Researcher: The target is a DUF7832 domain-containing protein from Bacillales.

Target sequence: MLLRFTFVGKLFYHTQKIQTIHPVIKEREDLLMTTIYDKAKYHYENFEEDLPRKQAYVHTGFFIGWLIDNDMVSEDFQKSYENLIAEFKQRKMTGPEVYEKTGGVLAKDMLNEEGNQFAMFYFDFETGEYRYHYLEAFDCEPSVYHVEDTWENYDHIKDWIDNEYEYWCEKNK

Starting minibinder: MNDPSLSPDEQLRALAARGLSGPELDAAFFSMDAPELAELLAERREPSPERLDRYYIRKGLIPDPNA

Modeller: All structures and binding effects here are predictions; none has been measured.

Researcher: What do the binder mutations Phe29His and Leu41Arg do together?

Modeller: This mutant is expected to be a weaker binder than the starting design. Phe29 and Leu41, on the binder's second and third helices, both rest against the target's Tyr132 and Leu135, and Phe29 also meets its Arg131. Polar replacements probably suit this greasy patch poorly, but the mutant has no reliable placement to confirm that.

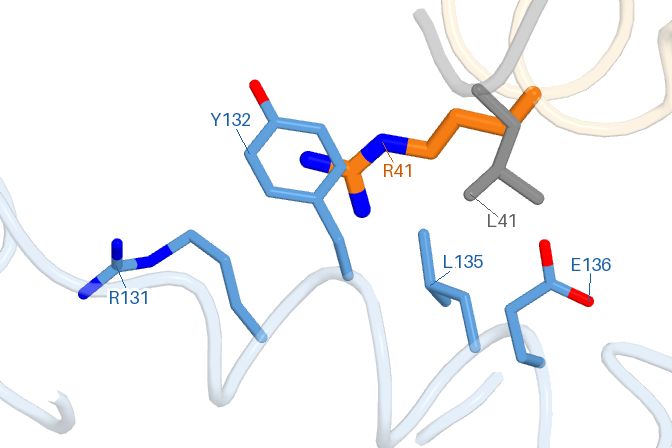
Leu41Arg, overlaid on the earlier pose near Tyr132 and Leu135, with the old side chain gray, the new one orange and target residues blue. In every panel, a dashed line is a polar contact in that particular model; some don't hold up in repeat predictions, and the text doesn't count them.

Researcher: How about Leu25Val with Arg44Ala?

Modeller: The predicted effect is negative. Leu25, in the second helix, touches the target's Phe125, while Arg44, in the third, forms a salt bridge with its Glu129 and lies against its Tyr132. Valine has less reach and alanine has no charge, so either could be responsible. The new binding position is uncertain.

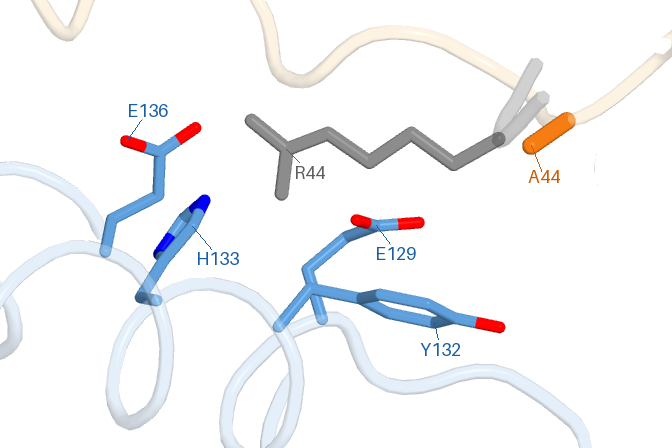
Arg44Ala, overlaid on the earlier pose near the target's Glu129 and Tyr132.

Researcher: And Asn2His with Glu24Pro?

Modeller: A weaker binder is expected, with no dependable docking arrangement. Asn2, in the binder's opening loop, has no lasting contact, whereas Glu24 leans on the target's Tyr42. Proline could disturb that contact or the second helix's backbone, though the two mutations cannot be separated.

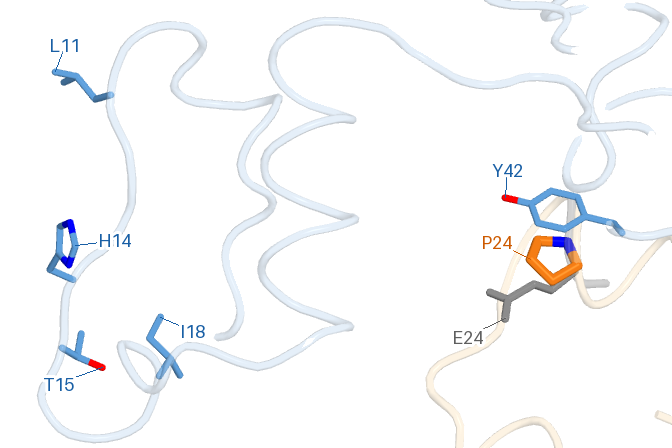
Glu24Pro, with the target's Tyr42, Leu11 and Thr15.

Researcher: What happens with Phe29Asp and Arg58Ser?

Modeller: The predicted effect is strongly negative, and the binder cannot be placed with confidence. Aspartate puts a charge where the ring covered the target's Tyr132 and Leu135. In the fourth helix, Arg58 pairs with the target's Glu166 and hydrogen-bonds to its Asp159 backbone, which serine is probably too short to do. Both may contribute.

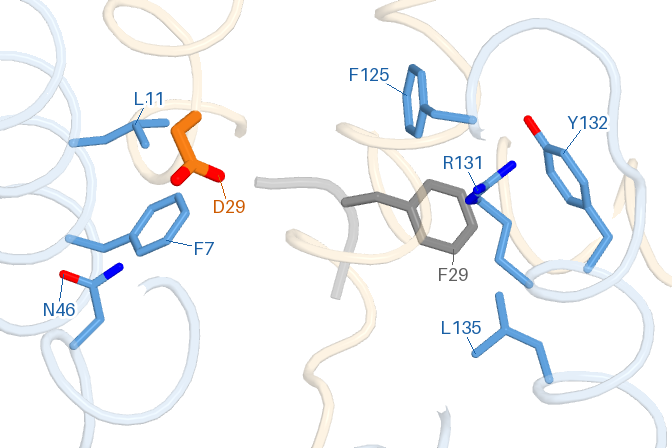
Phe29Asp, overlaid on the earlier pose near the target's Arg131, Tyr132 and Leu135.

Researcher: What about Phe29Leu alone?

Modeller: It is expected to be a much weaker binder than the running best, still the starting design. No trustworthy pose emerges. Leucine is hydrophobic too, so I infer that the target's Arg131, Tyr132 and Leu135 favor a broad, flat ring. That would also fit the histidine mutant suffering less, although it carries a second mutation.

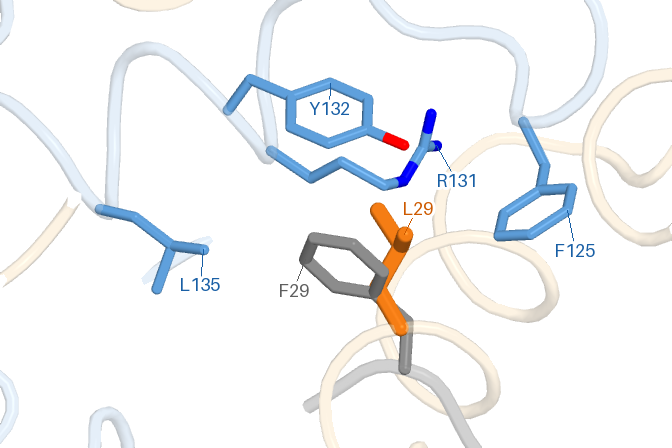
Phe29Leu, overlaid on the earlier pose near the target's Arg131, Tyr132 and Leu135.

Researcher: How does Glu24Phe with Phe30Leu fare?

Modeller: The predicted effect is large and negative. Phe30, in the second helix, nestles among the target's His59, Arg131, Val144 and Tyr145, and leucine may fill that space poorly. Position 24 also gains a bulky ring where glutamate met the target's Tyr42. The resulting geometry is unclear, and neither mutation can be singled out.

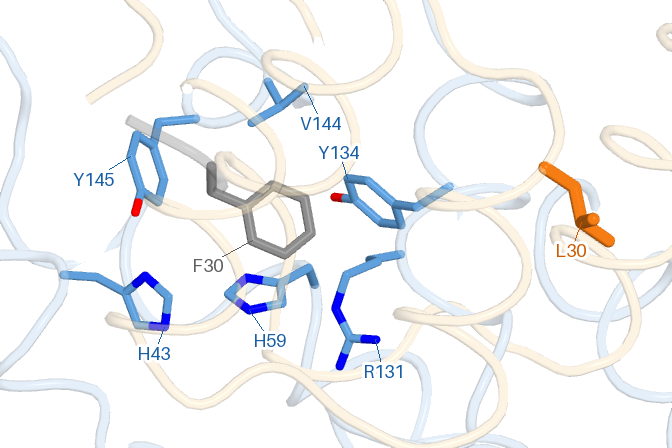
Phe30Leu, overlaid on the earlier pose near the target's His59, Arg131, Val144 and Tyr145.

Researcher: What does Ala27Val do?

Modeller: It is expected to make a weaker binder. Ala27's methyl group, on the second helix, sits against the target's Tyr42 and His43. Branched valine may crowd them, and it is less comfortable in helices. Without a settled pose, both explanations are tentative.

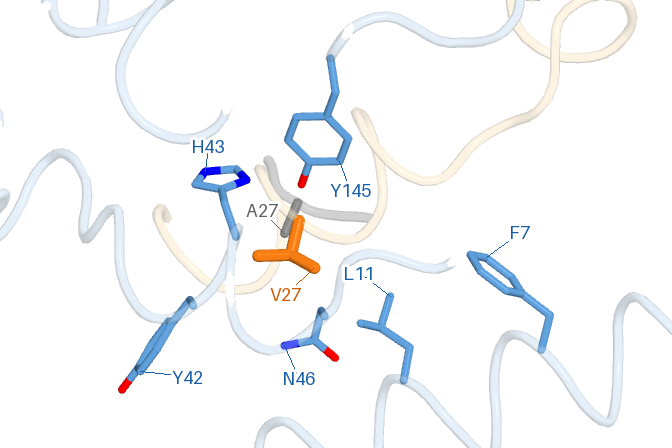
Ala27Val, with the target's Tyr42 and His43.

Researcher: And Phe30Val?

Modeller: A much weaker binder is expected, with its position on the target unresolved. This single mutation shows that Phe30 matters in its own right. Valine probably cannot span the distance from the target's His59 to its Tyr145, and the leucine mutant is consistent with that need for a large ring.

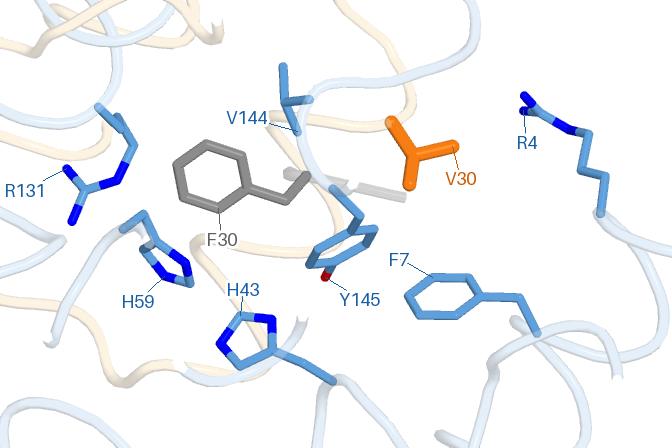
Phe30Val, overlaid on the earlier pose near the target's His59, Arg131, Val144 and Tyr145.

Researcher: What about Arg54Thr?

Modeller: The predicted effect is neutral, so the starting design remains the running best. Arg54, in the fourth helix, forms salt bridges with the target's Glu166 and Glu170 and touches its Asn163. Threonine keeps none of these. The binder shifts, bringing Leu41 against the target's Glu136 and taking Arg58 off Asn163. Those salt bridges seem dispensable, perhaps because water competes well for surface charges.

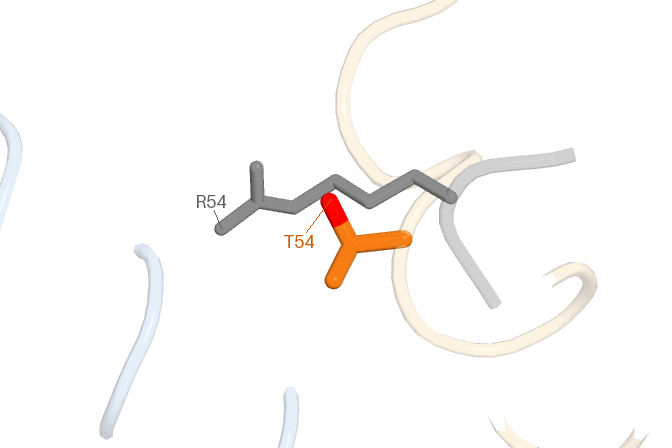
Arg54Thr, with the old binder overlaid on the new pose and no target residue near enough to draw.

Researcher: What comes of Met32Phe with Pro47Ala?

Modeller: This mutant is expected to be a much stronger binder and becomes the running best. Loop residue Met32 has no stable contact, and phenylalanine only grazes the target's Ser143. Pro47, in the third helix, touches the target's Glu129, but alanine does not.

The binder also repositions. Its Arg45 pairs with the target's Glu136, and its Arg54 with Glu164. Its Arg51 leaves the target's Glu164 and Tyr167 for Glu129, while its Glu46 no longer sits near that like charge. Better charge matching may help, but the mutated residues' own contacts do not explain the gain, and neither earns the credit alone.

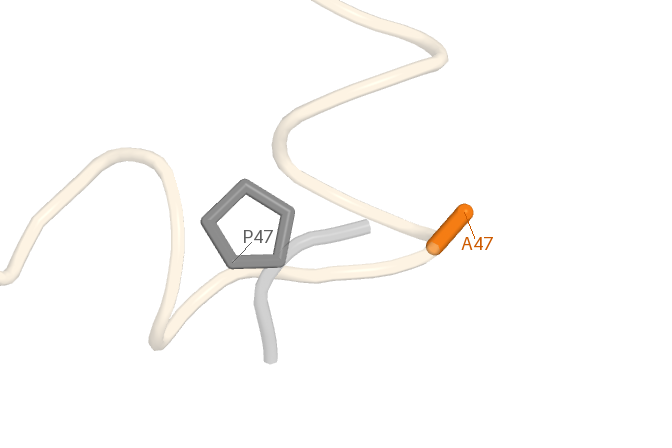
Pro47Ala, with the old binder overlaid on the new pose and no target residue within drawing range.

Researcher: What does Leu52Tyr do on that background?

Modeller: The predicted effect is positive, and it joins Phe32 and Ala47 in the running best. Leu52, in the fourth helix, rests on the target's Tyr132 in this background. Tyrosine instead lies against the target's Glu129, His133, Glu136 and Trp160, and hydrogen-bonds to Glu129. A ring with a polar tip plausibly suits this mixed aromatic and acidic surface.

Elsewhere, the binder's Leu12 meets the target's Phe125, and its Arg51 regains Glu164 and Tyr167. Its Arg54, Tyr55 and Arg58 each give up a polar link.

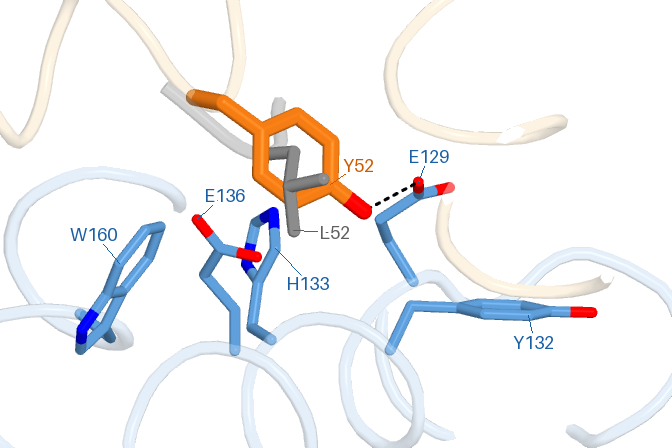
Leu52Tyr, with the old binder overlaid on the new pose, beside the target's Glu129, His133, Glu136 and Trp160.

Researcher: How about Glu24Gln with Leu25Ala?

Modeller: Against the new running best, it is expected to be a weaker binder. The pose moves, yet Gln24 still touches the target's Tyr42 and Ala25 its Phe125, so the contacts alone do not explain the loss. Both mutants that shorten Leu25 fare worse, suggesting that its bulk helps, but each also carries another mutation.

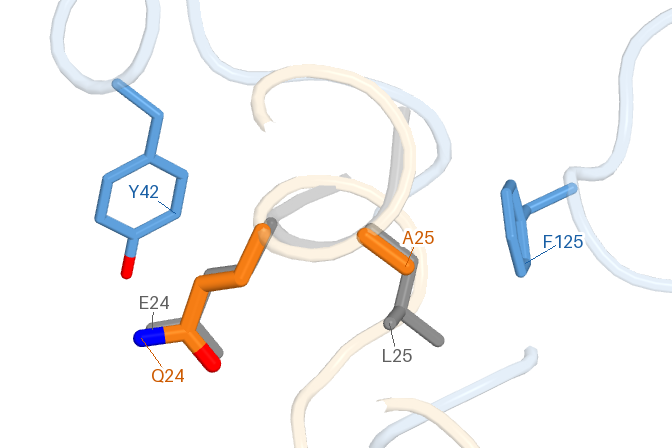
Glu24Gln and Leu25Ala, with the old binder overlaid on the new pose, beside the target's Tyr42 and Phe125.

Researcher: And Ala38Arg?

Modeller: Predicted binding is essentially unchanged, and the mutation is not kept. Ala38, in the third helix, makes no regular contact, while arginine reaches the target's Glu141 to form a salt bridge. The attraction may only just repay the cost of restraining a flexible side chain and shedding its water.

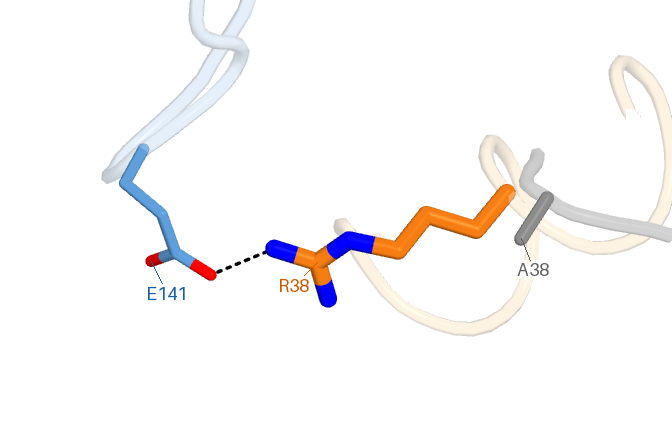
Ala38Arg, with the target's Glu141.

Researcher: What happens with Asn2Ile and Arg18Trp?

Modeller: Their predicted effect is neutral, so neither is carried forward. Position 2 has no persistent contact before or after. Arg18, in the first helix, lies against the target's Phe12 and Thr15, and tryptophan keeps only Phe12. The larger ring apparently finds no better fit.

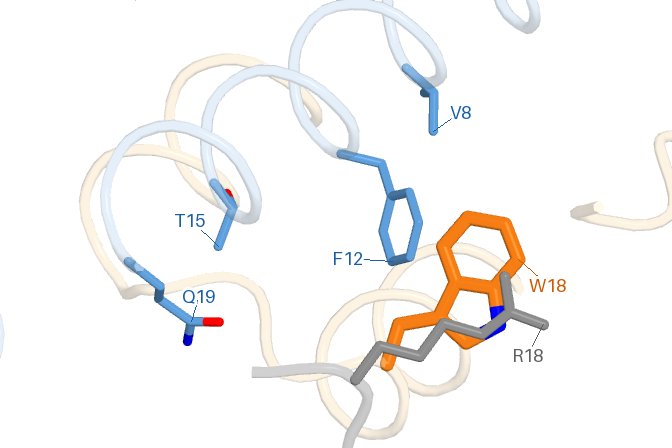
Arg18Trp, with the target's Phe12 and Thr15.

Researcher: What about Gln11Trp?

Modeller: It is expected to bind about as well as the running best, which stays in place. In the first helix, Gln11's hydrogen bond to the target's Arg4 gives way to tryptophan resting on its Leu11. That looks like an even trade of polar for hydrophobic contact.

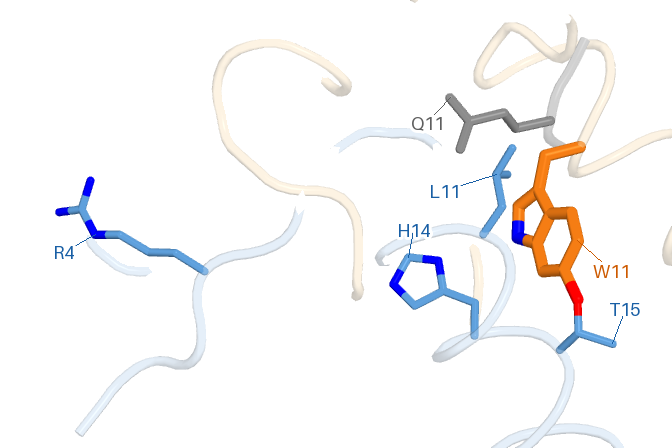
Gln11Trp, with the target's Arg4 and Leu11.

Researcher: And Leu40Tyr?

Modeller: The predicted effect is strongly negative. Leu40, in the third helix, only brushes the target's Tyr132, whereas tyrosine presses against it. The binder's Arg58 regains its hydrogen bond to the target's Asp159 backbone. However, its Asp26 loses a salt bridge with the target's Arg131, and its Arg51 and Tyr52 lose their polar links to Glu129. The added bulk probably unsettles these neighboring interactions.

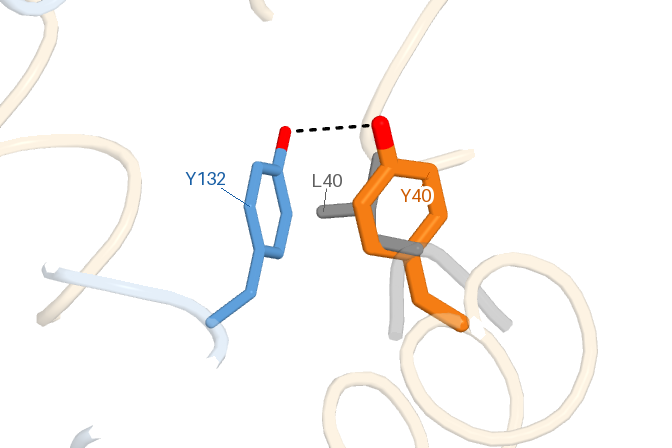
Leu40Tyr, with the target's Tyr132.

Researcher: Which design is best overall?

Modeller: The one carrying Met32Phe, Pro47Ala and Leu52Tyr. It is expected to be a much stronger binder than the starting design, and its interface is modelled with confidence. In this complex, its Phe32 rests against the target's Arg4.

Final sequence: MNDPSLSPDEQLRALAARGLSGPELDAAFFSFDAPELAELLAERREASPERYDRYYIRKGLIPDPNA

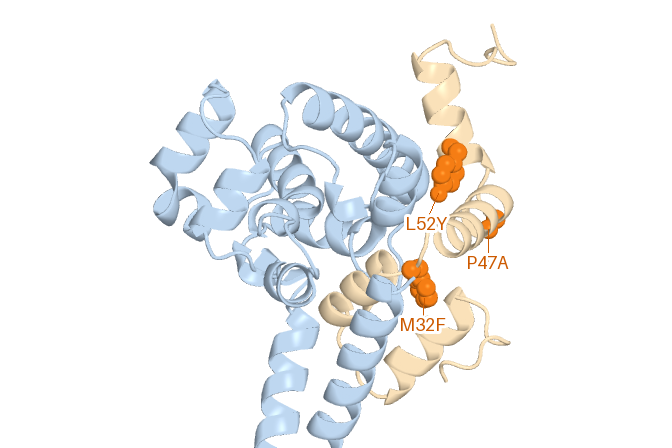
The whole final complex, with the target pale blue, the binder pale orange and the mutated side chains as orange spheres.

Researcher: What does this target want from a binder?

Modeller: The predictions favor two aromatic anchors on the second helix: Phe29 against the target's Arg131, Tyr132 and Leu135, and Phe30 among its His43, His59, Arg131, Val144 and Tyr145. They also favor a small residue at binder position 27, tyrosine at 52 to bond with the target's Glu129, and Phe32 with Ala47 as a pair. With less certainty, they support keeping the binder's Leu25 and Leu41 on hydrophobic patches and its Arg44 and Arg51 facing the target's glutamates.

They argue against smaller aliphatic residues at the anchors, valine at 27 and tyrosine at 40. Tryptophan at 11 or 18, or an extra salt bridge from 38, brings no predicted gain.